Mutations in a nanobody designed against a Leisingera transcriptional regulator

The target was a winged helix-turn-helix transcriptional regulator from an unclassified Leisingera, possibly one domain of the protein. Its site was largely helical, comprising a stretch from arginine to glutamine and, further along the chain, acidic residues beside a methionine. All structures and outcomes were computed, with each effect obtained by comparing the scores of predicted interfaces, and none was measured.

Target sequence: MTDHSPEICRSECLLNGALEFFGDCWSLLIVRDLLQGPKQFSQILRMEEGISTGTLTNRLSRLVSLGVLARQVCENDRRAVSYELTDKGRALEPVLLEMALWMAEHTDTEFPPEDLEMLHGRAREICQTRMNRDG

Starting nanobody: QVQLQESGGGLVQPGGSLRLSCAASGSISSFNSMGWYRQTPGNQRELVATITSSGSTYYADSLKGRFTISRENAENTVYLQMNSLKPEDTAIYYCKYTDLIAALYGEAYWGQGTQVTVSS

Structure prediction before any mutation:
């Protein structure tokens, strides 16, 4: 079977399902970097956390198969491949935001108060948008 | 990827006013924050004011009322109106840009600074 049909599903819990998508050390960091826009493999490989080529190859393939990323081949150069977030992938922005807020609020991580307030403001905006869809 | 161009500093007498501006160019995120910090020799940069792309402002407590930050999103430009200036406001004023990604890294983009000098 291919990667779309995992042979072991530990449970139907939504949190478990999310961890099966993103519960490794790299997948959400790749999403973070692609929030800046499309990037080629070599650009993603340069992340400060130091991902290996093998790991990056594996994670990009899986994220594409899950519909989180789209892989684009340059029309003029078949070696020129870029990756970008799909709408499904961009929907992970609030997840990254809340993880960062949790770190700032619950650890000794020093973070400028004005930047923390900026992030809280964004979180409130997202929450209001979700509530307004019911109207 | 983001370039900041500051202007508006100079010499002014106590009680006077100055208006600083900072234009951002390059890869500007739709959700971002820009603002001003200031620094005197031998001290850390301190917050003056910030404003987000959605218009939310944040001021250092001691400066609220004398300083006003505003923003022109079409040009990615922020302004700091400084009124009732005091000798204590003498410093190099730095423009700062950040967005969600830069904040996740604990980083920001900084201008080169503009000198503000308040003396009789």
């Amino acid at each position: 079977m291919t990667d779309h049909s995992p042979e072991i599903c530990r449970s139907e819990c939504l949190l478990n399902g999310a961890l099966e998508f993103f519960g490794d050390c790299w997948s959400l960091l790749i999403v973070r970097d692609l929030l800046q826009g499309p990037k080629q493999f070599s650009q993603i490989l340069r992340m400060e956390e130091g991902i290996s080529t093998g790991t990056l190859t594996n994670r990009l393939s899986r994220l594409v198969s899950l519909g989180v990323l789209a892989r684009q081949v340059c029309e003029n150069d078949r070696r020129a491949v870029s990756y970008e977030l799909t709408d499904k992938g961009r929907a992970l922005e609030p997840v990254l935001l809340e993880m960062a807020l949790w770190m700032a609020e619950h650890t000794d991580t020093e973070f400028p108060p004005e930047d923390l307030e900026m992030l809280h403001g964004r979180a409130r905006e997202i929450c209001q948008t979700r509530m307004n869809r019911d109207g | 990827q983001v370039q900041l161009q500051e202007s508006g500093g100079g010499l002014v007498q106590p009680g006077g006013s100055l208006r600083l501006s900072c234009a951002a160019s390059g890869s500007i995120s739709s959700f971002n924050s820009m603002g001003w910090y200031r620094q005197t020799p031998g001290n850390q940069r301190e917050l003056v004011a910030t404003i987000t792309s959605s218009g939310s402002t944040y001021y250092a407590d001691s400066l609220k009322g004398r300083f006003t930050i505003s923003r022109e999103n079409a040009e990615n430009t922020v302004y700091l109106q400084m009124n009732s200036l005091k000798p204590e406001d003498t410093a190099i004023y730095y423009c700062k840009y950040t967005d969600l990604i830069a904040a996740l890294y604990g980083e920001a983009y900084w201008g080169q600074g503009t000198q503000v000098t308040v003396s009789s």

Both chains were numbered sequentially, without an antibody numbering scheme. Initially, the binder's CDR1 loop lay on target Met118 and Arg122, CDR2 and the framework met Glu114, and CDR3 reached Arg32 through Gln36. Each mutant was made from the running best and compared with it. Mutations were carried forward only where stated.

The first mutant changed tyrosine 58 to asparagine in CDR2 and isoleucine 101 to proline in CDR3. The tyrosine had packed against target Glu114 and Glu117, the isoleucine against Leu35 and Gln36. The pair was predicted to diminish binding, and no reliable binding arrangement emerged. Lost packing or a proline-constrained loop could have been responsible.

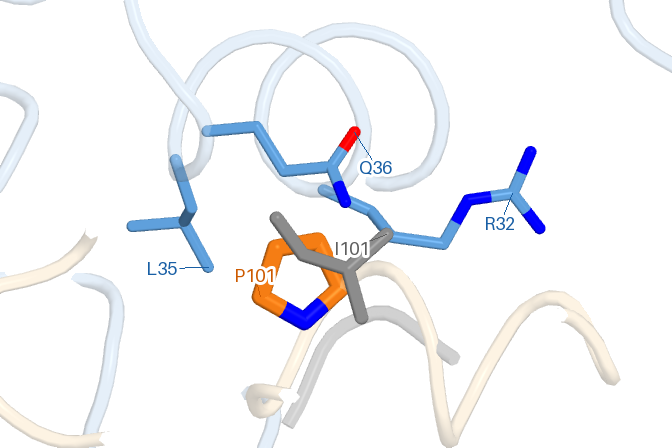
Isoleucine 101 to proline near target Arg32, Leu35 and Gln36, with the old side chain gray, the new one orange and target residues blue. The close-ups each come from a single predicted structure, whose polar contacts are dashed; a bond that most other predictions lack is treated as absent in the text.

Next, phenylalanine 31 to isoleucine in CDR1 was combined with tyrosine 105 to lysine in CDR3. The phenylalanine had rested on target Met118 and Arg122, while the tyrosine hydrogen-bonded to Arg32 and Asp33. This mutant was predicted to bind more tightly and became the running best. The binder shifted, and its Ile31 additionally reached target Gly121 and Glu125. Lys105 formed a salt bridge with target Asp33 and a hydrogen bond with Gln36, despite the nearby positive Lys39. Charge pairing plausibly helped, although neither mutation was tested alone.

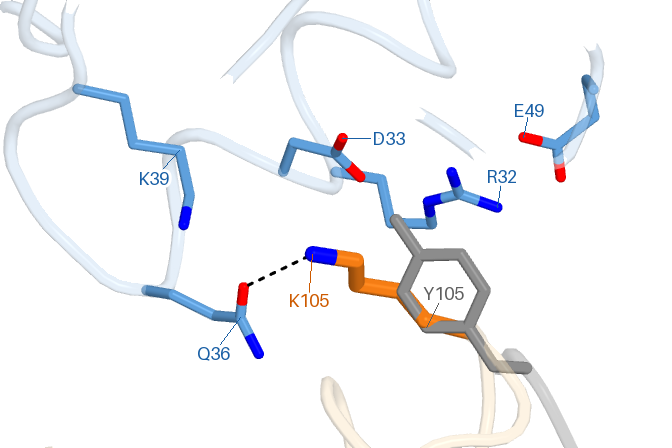
Tyrosine 105 to lysine, with target Arg32, Asp33, Gln36 and Lys39.

Asparagine 32 to tyrosine in CDR1 was paired with threonine 98 to isoleucine in CDR3. Both original residues had grazed target Met118, and the threonine also Asp115. The combination was predicted to be neutral. Tyr32 remained peripheral, while Ile98 packed on target Asp115 and Met118. Contacts gained and lost around target Glu114 and Glu117 may have balanced out.

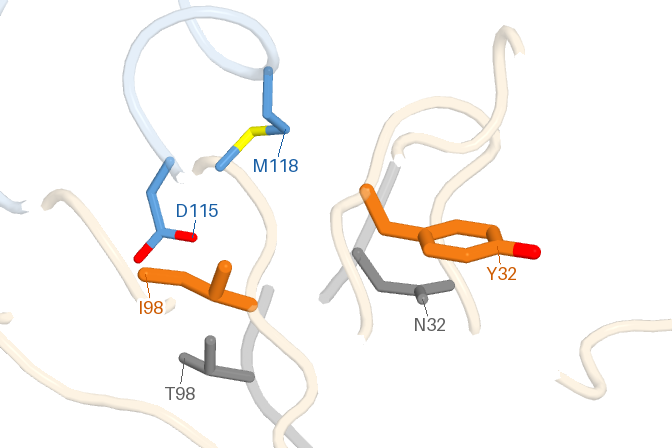
Threonine 98 to isoleucine and asparagine 32 to tyrosine, with target Asp115 and Met118.

Serine 33, a CDR1 residue lying against target Met118, was changed to tyrosine. The mutation was predicted to be strongly deleterious. Tyr33 kept that contact and hydrogen-bonded to target Asp115, but the binder moved and its Ile31 left Met118 and Gly121. The ring was probably too large for the space.

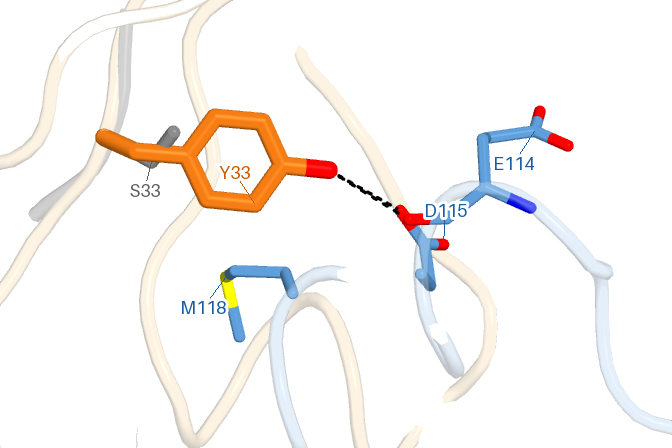
Serine 33 to tyrosine, with the old binder laid onto the new pose and target Glu114, Asp115 and Met118 drawn.

Another mutant combined serine 33 to aspartate with tyrosine 58 to aspartate. The serine had touched target Met118, and the tyrosine had packed on Pro113 and Glu114 and hydrogen-bonded to Glu117. The result was far inferior by the score, with no dependable placement of the binder. Two negative charges facing an acidic surface likely caused repulsion, though their separate effects were unknown.

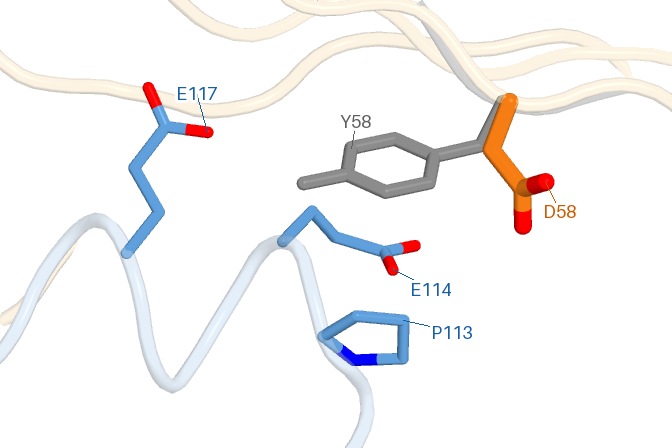
Tyrosine 58 to aspartate, laid onto the earlier pose, with target Pro113, Glu114 and Glu117.

Serine 33 to alanine removed only the hydroxyl from this neighbour of target Met118. Predicted binding was essentially unchanged. Ala33 packed on target Glu114 and Met118, suggesting that small size mattered more here than the hydroxyl.

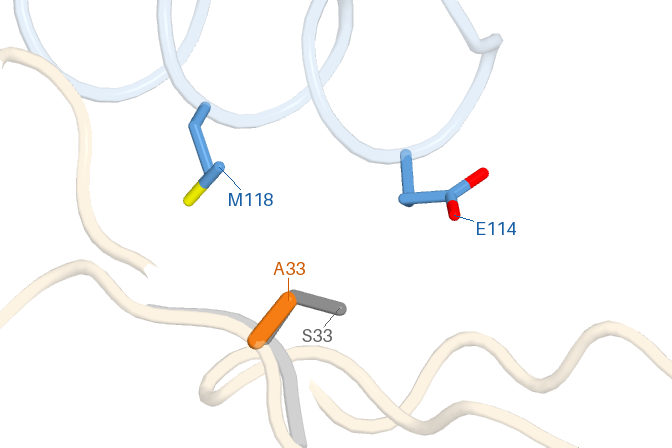
Serine 33 to alanine, with target Glu114 and Met118.

Threonine 50 to glutamine in CDR2 accompanied leucine 100 to phenylalanine in CDR3. The threonine had hydrogen-bonded to target Glu114, and the leucine had packed on Met118, Leu119 and Arg122. Together they were predicted to be neutral. Gln50 hydrogen-bonded to target Asp115 and the Glu114 backbone, while Phe100 exchanged Met118 and Arg122 for Glu93, Leu96 and Leu97. The larger residues apparently rearranged contacts without net benefit.

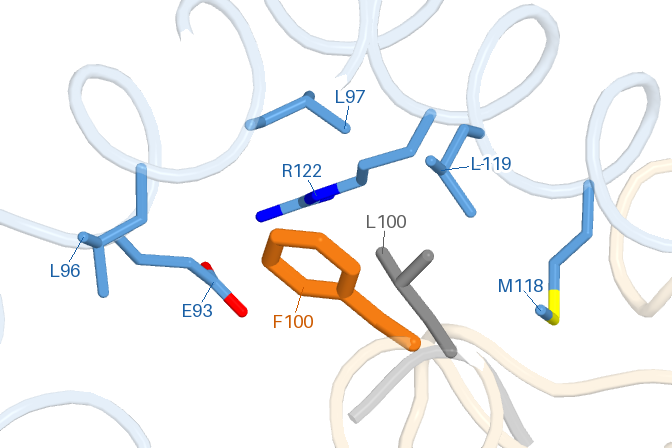
Leucine 100 to phenylalanine, with target Glu93, Leu96, Leu97, Met118, Leu119 and Arg122.

Lysine 105 to asparagine replaced the residue that paired with target Asp33 and hydrogen-bonded to Gln36. This mutant was predicted to bind much more weakly and could not be positioned with confidence. The short, neutral amide presumably supplied neither the lysine's salt bridge nor the reach and packing that lysine and the original tyrosine shared.

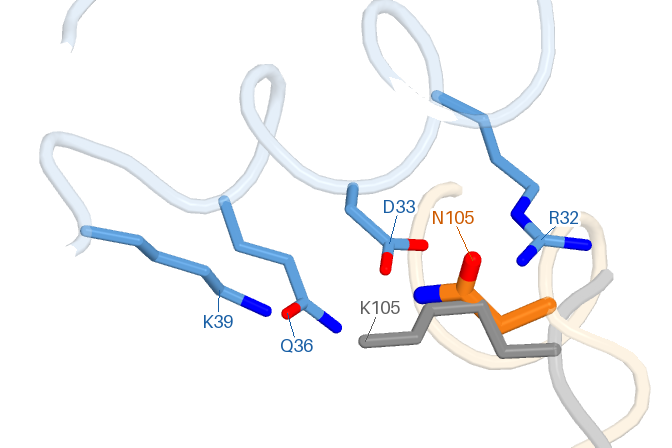
Lysine 105 to asparagine, with target Arg32, Asp33, Gln36 and Lys39.

Serine 33 to proline was then made with serine 54 to asparagine in CDR2. The former serine had touched target Met118, and the latter had hydrogen-bonded to Glu117. The mutations were predicted to diminish binding sharply. Pro33 still met Met118, but Asn54 only brushed target Glu125, and the binder's Ile31 and Thr52 lost packing. Either a distorted CDR1 or the missing hydrogen bond could have contributed.

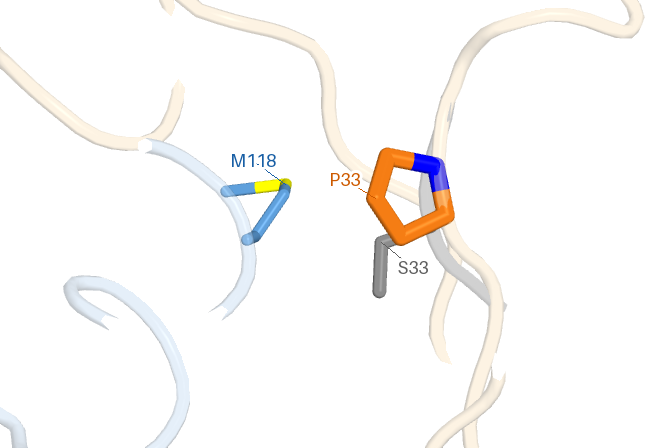
Serine 33 to proline, with the old binder laid onto the new pose and target Met118 drawn.

Threonine 98 to serine removed a methyl group from a residue in marginal contact with target Asp115 and Met118. It was predicted to be beneficial and entered the running best. Ser98 hydrogen-bonded to Asp115, and the binder's Tyr37 and Lys96 regained polar contacts with target Glu114, although Thr52 and Ser54 lost their hydrogen bonds to Glu117. The smaller residue may have settled more easily against the acidic patch.

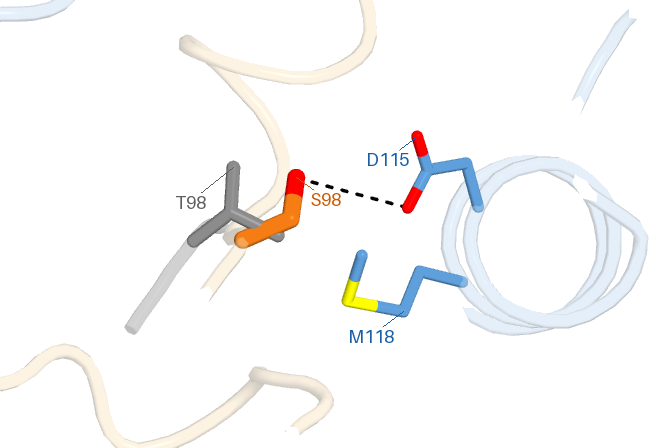
Threonine 98 to serine, with target Asp115 and Met118.

Alanine 108 to glycine altered a CDR3 position with no persistent target contact. The mutant was inferior by the score. Gly108 likewise made no steady contact, and the binder's Ser56 and Tyr58 gained hydrogen bonds to target Glu117, so contacts did not explain the decline. Greater loop flexibility was one possibility.

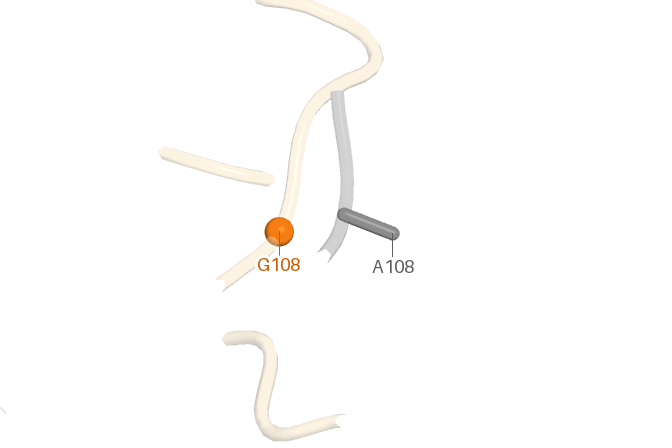
Alanine 108 to glycine, with no target residue close enough to be drawn.

Asparagine 32, at the edge of target Met118, was changed to leucine. The mutation was predicted to be strongly deleterious. Leu32 was equally peripheral, but the binder's Ser33, Thr50 and Thr52 lost contacts with target Glu114. An indirect effect on loop shape seemed possible. Bulk alone was an unlikely cause, since tyrosine had been tolerated here in a double mutant.

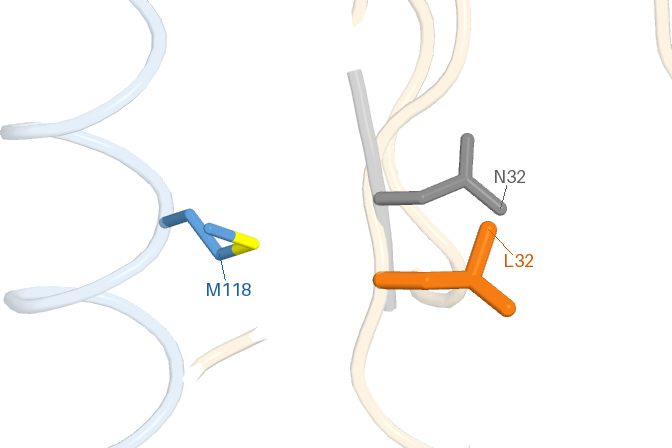
Asparagine 32 to leucine, with target Met118.

Alanine 103 to valine enlarged a CDR3 residue that rested on target Asp115. Binding was predicted to be weaker. Val103 added packing on target Phe111 and Leu119, but the binder's Lys96 lost its salt bridges to Glu114 and Asp115, and Tyr37 its hydrogen bond to Glu114. The branched side chain may have pushed the binder away from these acids.

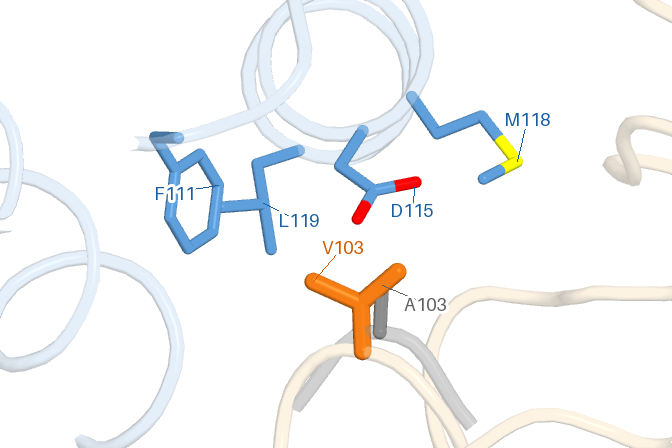
Alanine 103 to valine, with target Phe111, Asp115, Met118 and Leu119.

Leucine 104 in CDR3 had packed on target Arg32, Leu97 and Leu119, and was changed to lysine. This was predicted to diminish binding greatly, and no credible complex was obtained. A positive charge was probably ill suited to a spot bounded by two leucines and an arginine.

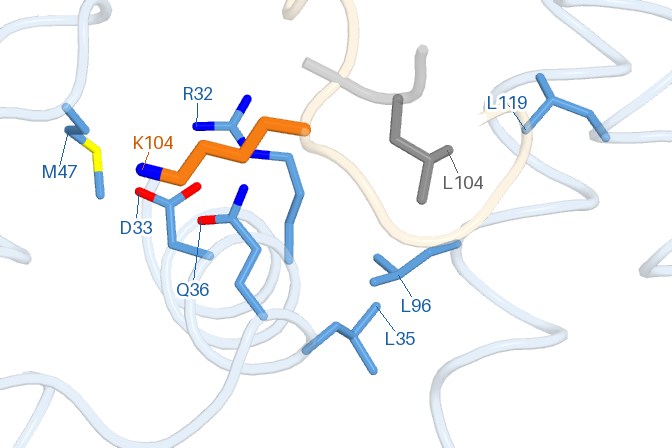
Leucine 104 to lysine, laid onto the earlier pose, with target residues including Arg32, Leu96 and Leu119.

Serine 33 to lysine introduced a positive charge where the serine had touched target Glu114 and Met118. The mutant was far inferior by the score, and its placement was uncertain. As with tyrosine, crowding was the likely problem, which the neighbouring acids apparently could not offset.

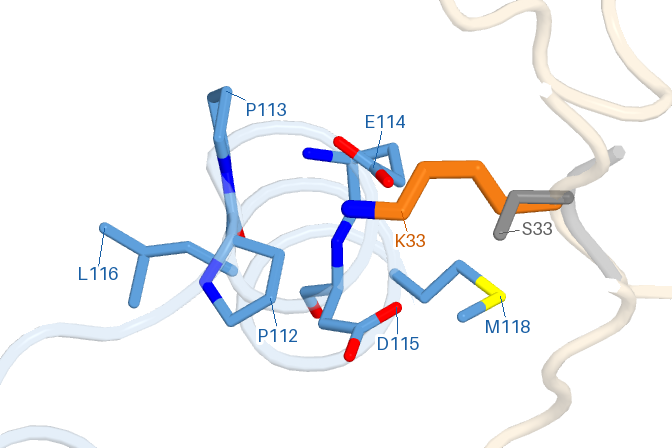
Serine 33 to lysine, laid onto the earlier pose, with target residues including Glu114, Asp115 and Met118.

Isoleucine 31 to glutamate was combined with aspartate 99 to asparagine in CDR3. The isoleucine had packed on target Met118, which the aspartate only skimmed. The pair was predicted to be neutral. Both new residues touched Met118 lightly, and the hydrogen bond to target Asp115 passed from the binder's Ser98 to Ser33. Packing at position 31 therefore seemed dispensable, unless the second mutation compensated.

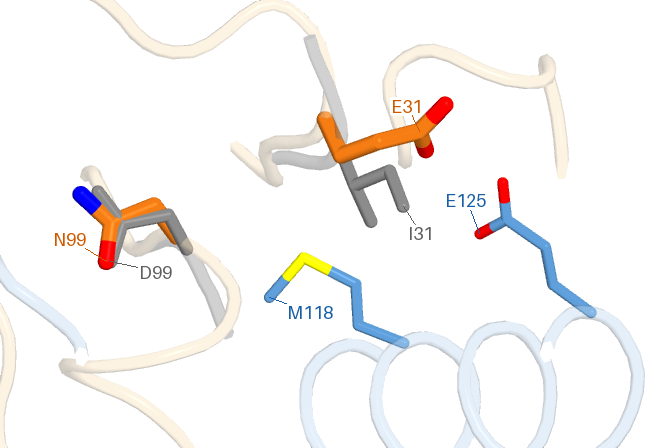
Isoleucine 31 to glutamate and aspartate 99 to asparagine, with target Met118 and Glu125.

Leucine 100 to valine shortened the side chain lying on target Met118, Leu119 and Arg122. It was predicted to boost binding and was retained. Val100 kept Met118 and Arg122, while the binder's Ile31 regained Arg122, and Thr52 and Ser54 again hydrogen-bonded to target Glu117. Some polar contacts with Glu114 and Asp115 were lost, including the Ser98 hydrogen bond. The compact residue may have allowed better seating along the helix, though the contacts did not settle this.

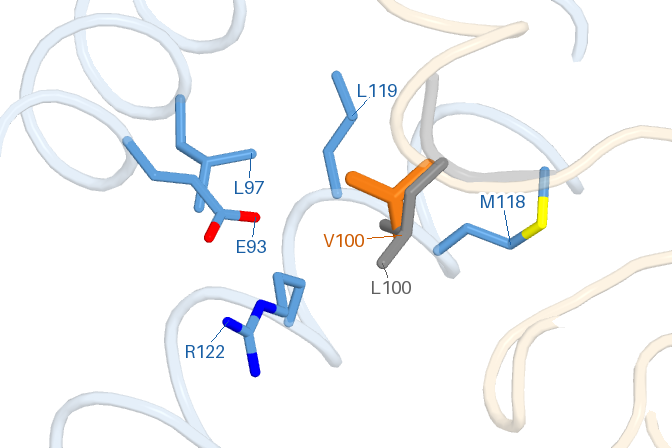
Leucine 100 to valine, with target Glu93, Leu97, Met118, Leu119 and Arg122.

This mutant was the best overall, carrying phenylalanine 31 to isoleucine, threonine 98 to serine, leucine 100 to valine and tyrosine 105 to lysine. Its interface was confidently modelled, and it was predicted to bind far more tightly than the starting design.

Final nanobody: QVQLQESGGGLVQPGGSLRLSCAASGSISSINSMGWYRQTPGNQRELVATITSSGSTYYADSLKGRFTISRENAENTVYLQMNSLKPEDTAIYYCKYSDVIAALKGEAYWGQGTQVTVSS

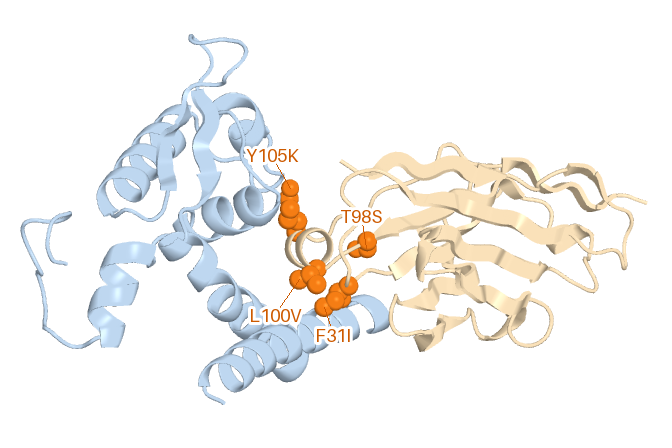
The final complex, with the target pale blue, the binder pale orange and side chains differing from the start as orange spheres.

Overall, the predictions favored a long, positive side chain at binder position 105 facing target Asp33, with hydrophobic Leu104 against Arg32, Leu97 and Leu119. Binder Ile101 covered target Leu35 and Gln36, and compact Val100 shared Met118 and Arg122 with the apparently more tolerant position 31. The acidic patch of target Glu114, Asp115 and Glu117 suited neutral hydroxyl-bearing residues at binder positions 50, 52, 54, 56 and 58, and small residues at 33, 98 and 103. The predictions disfavored bulk at binder positions 33 and 103, lysine at 104, asparagine at 105, leucine at 32 and glycine at 108. Aspartates facing the acidic patch and prolines at 33 or 101 also fared poorly, although these were tested only in double mutants.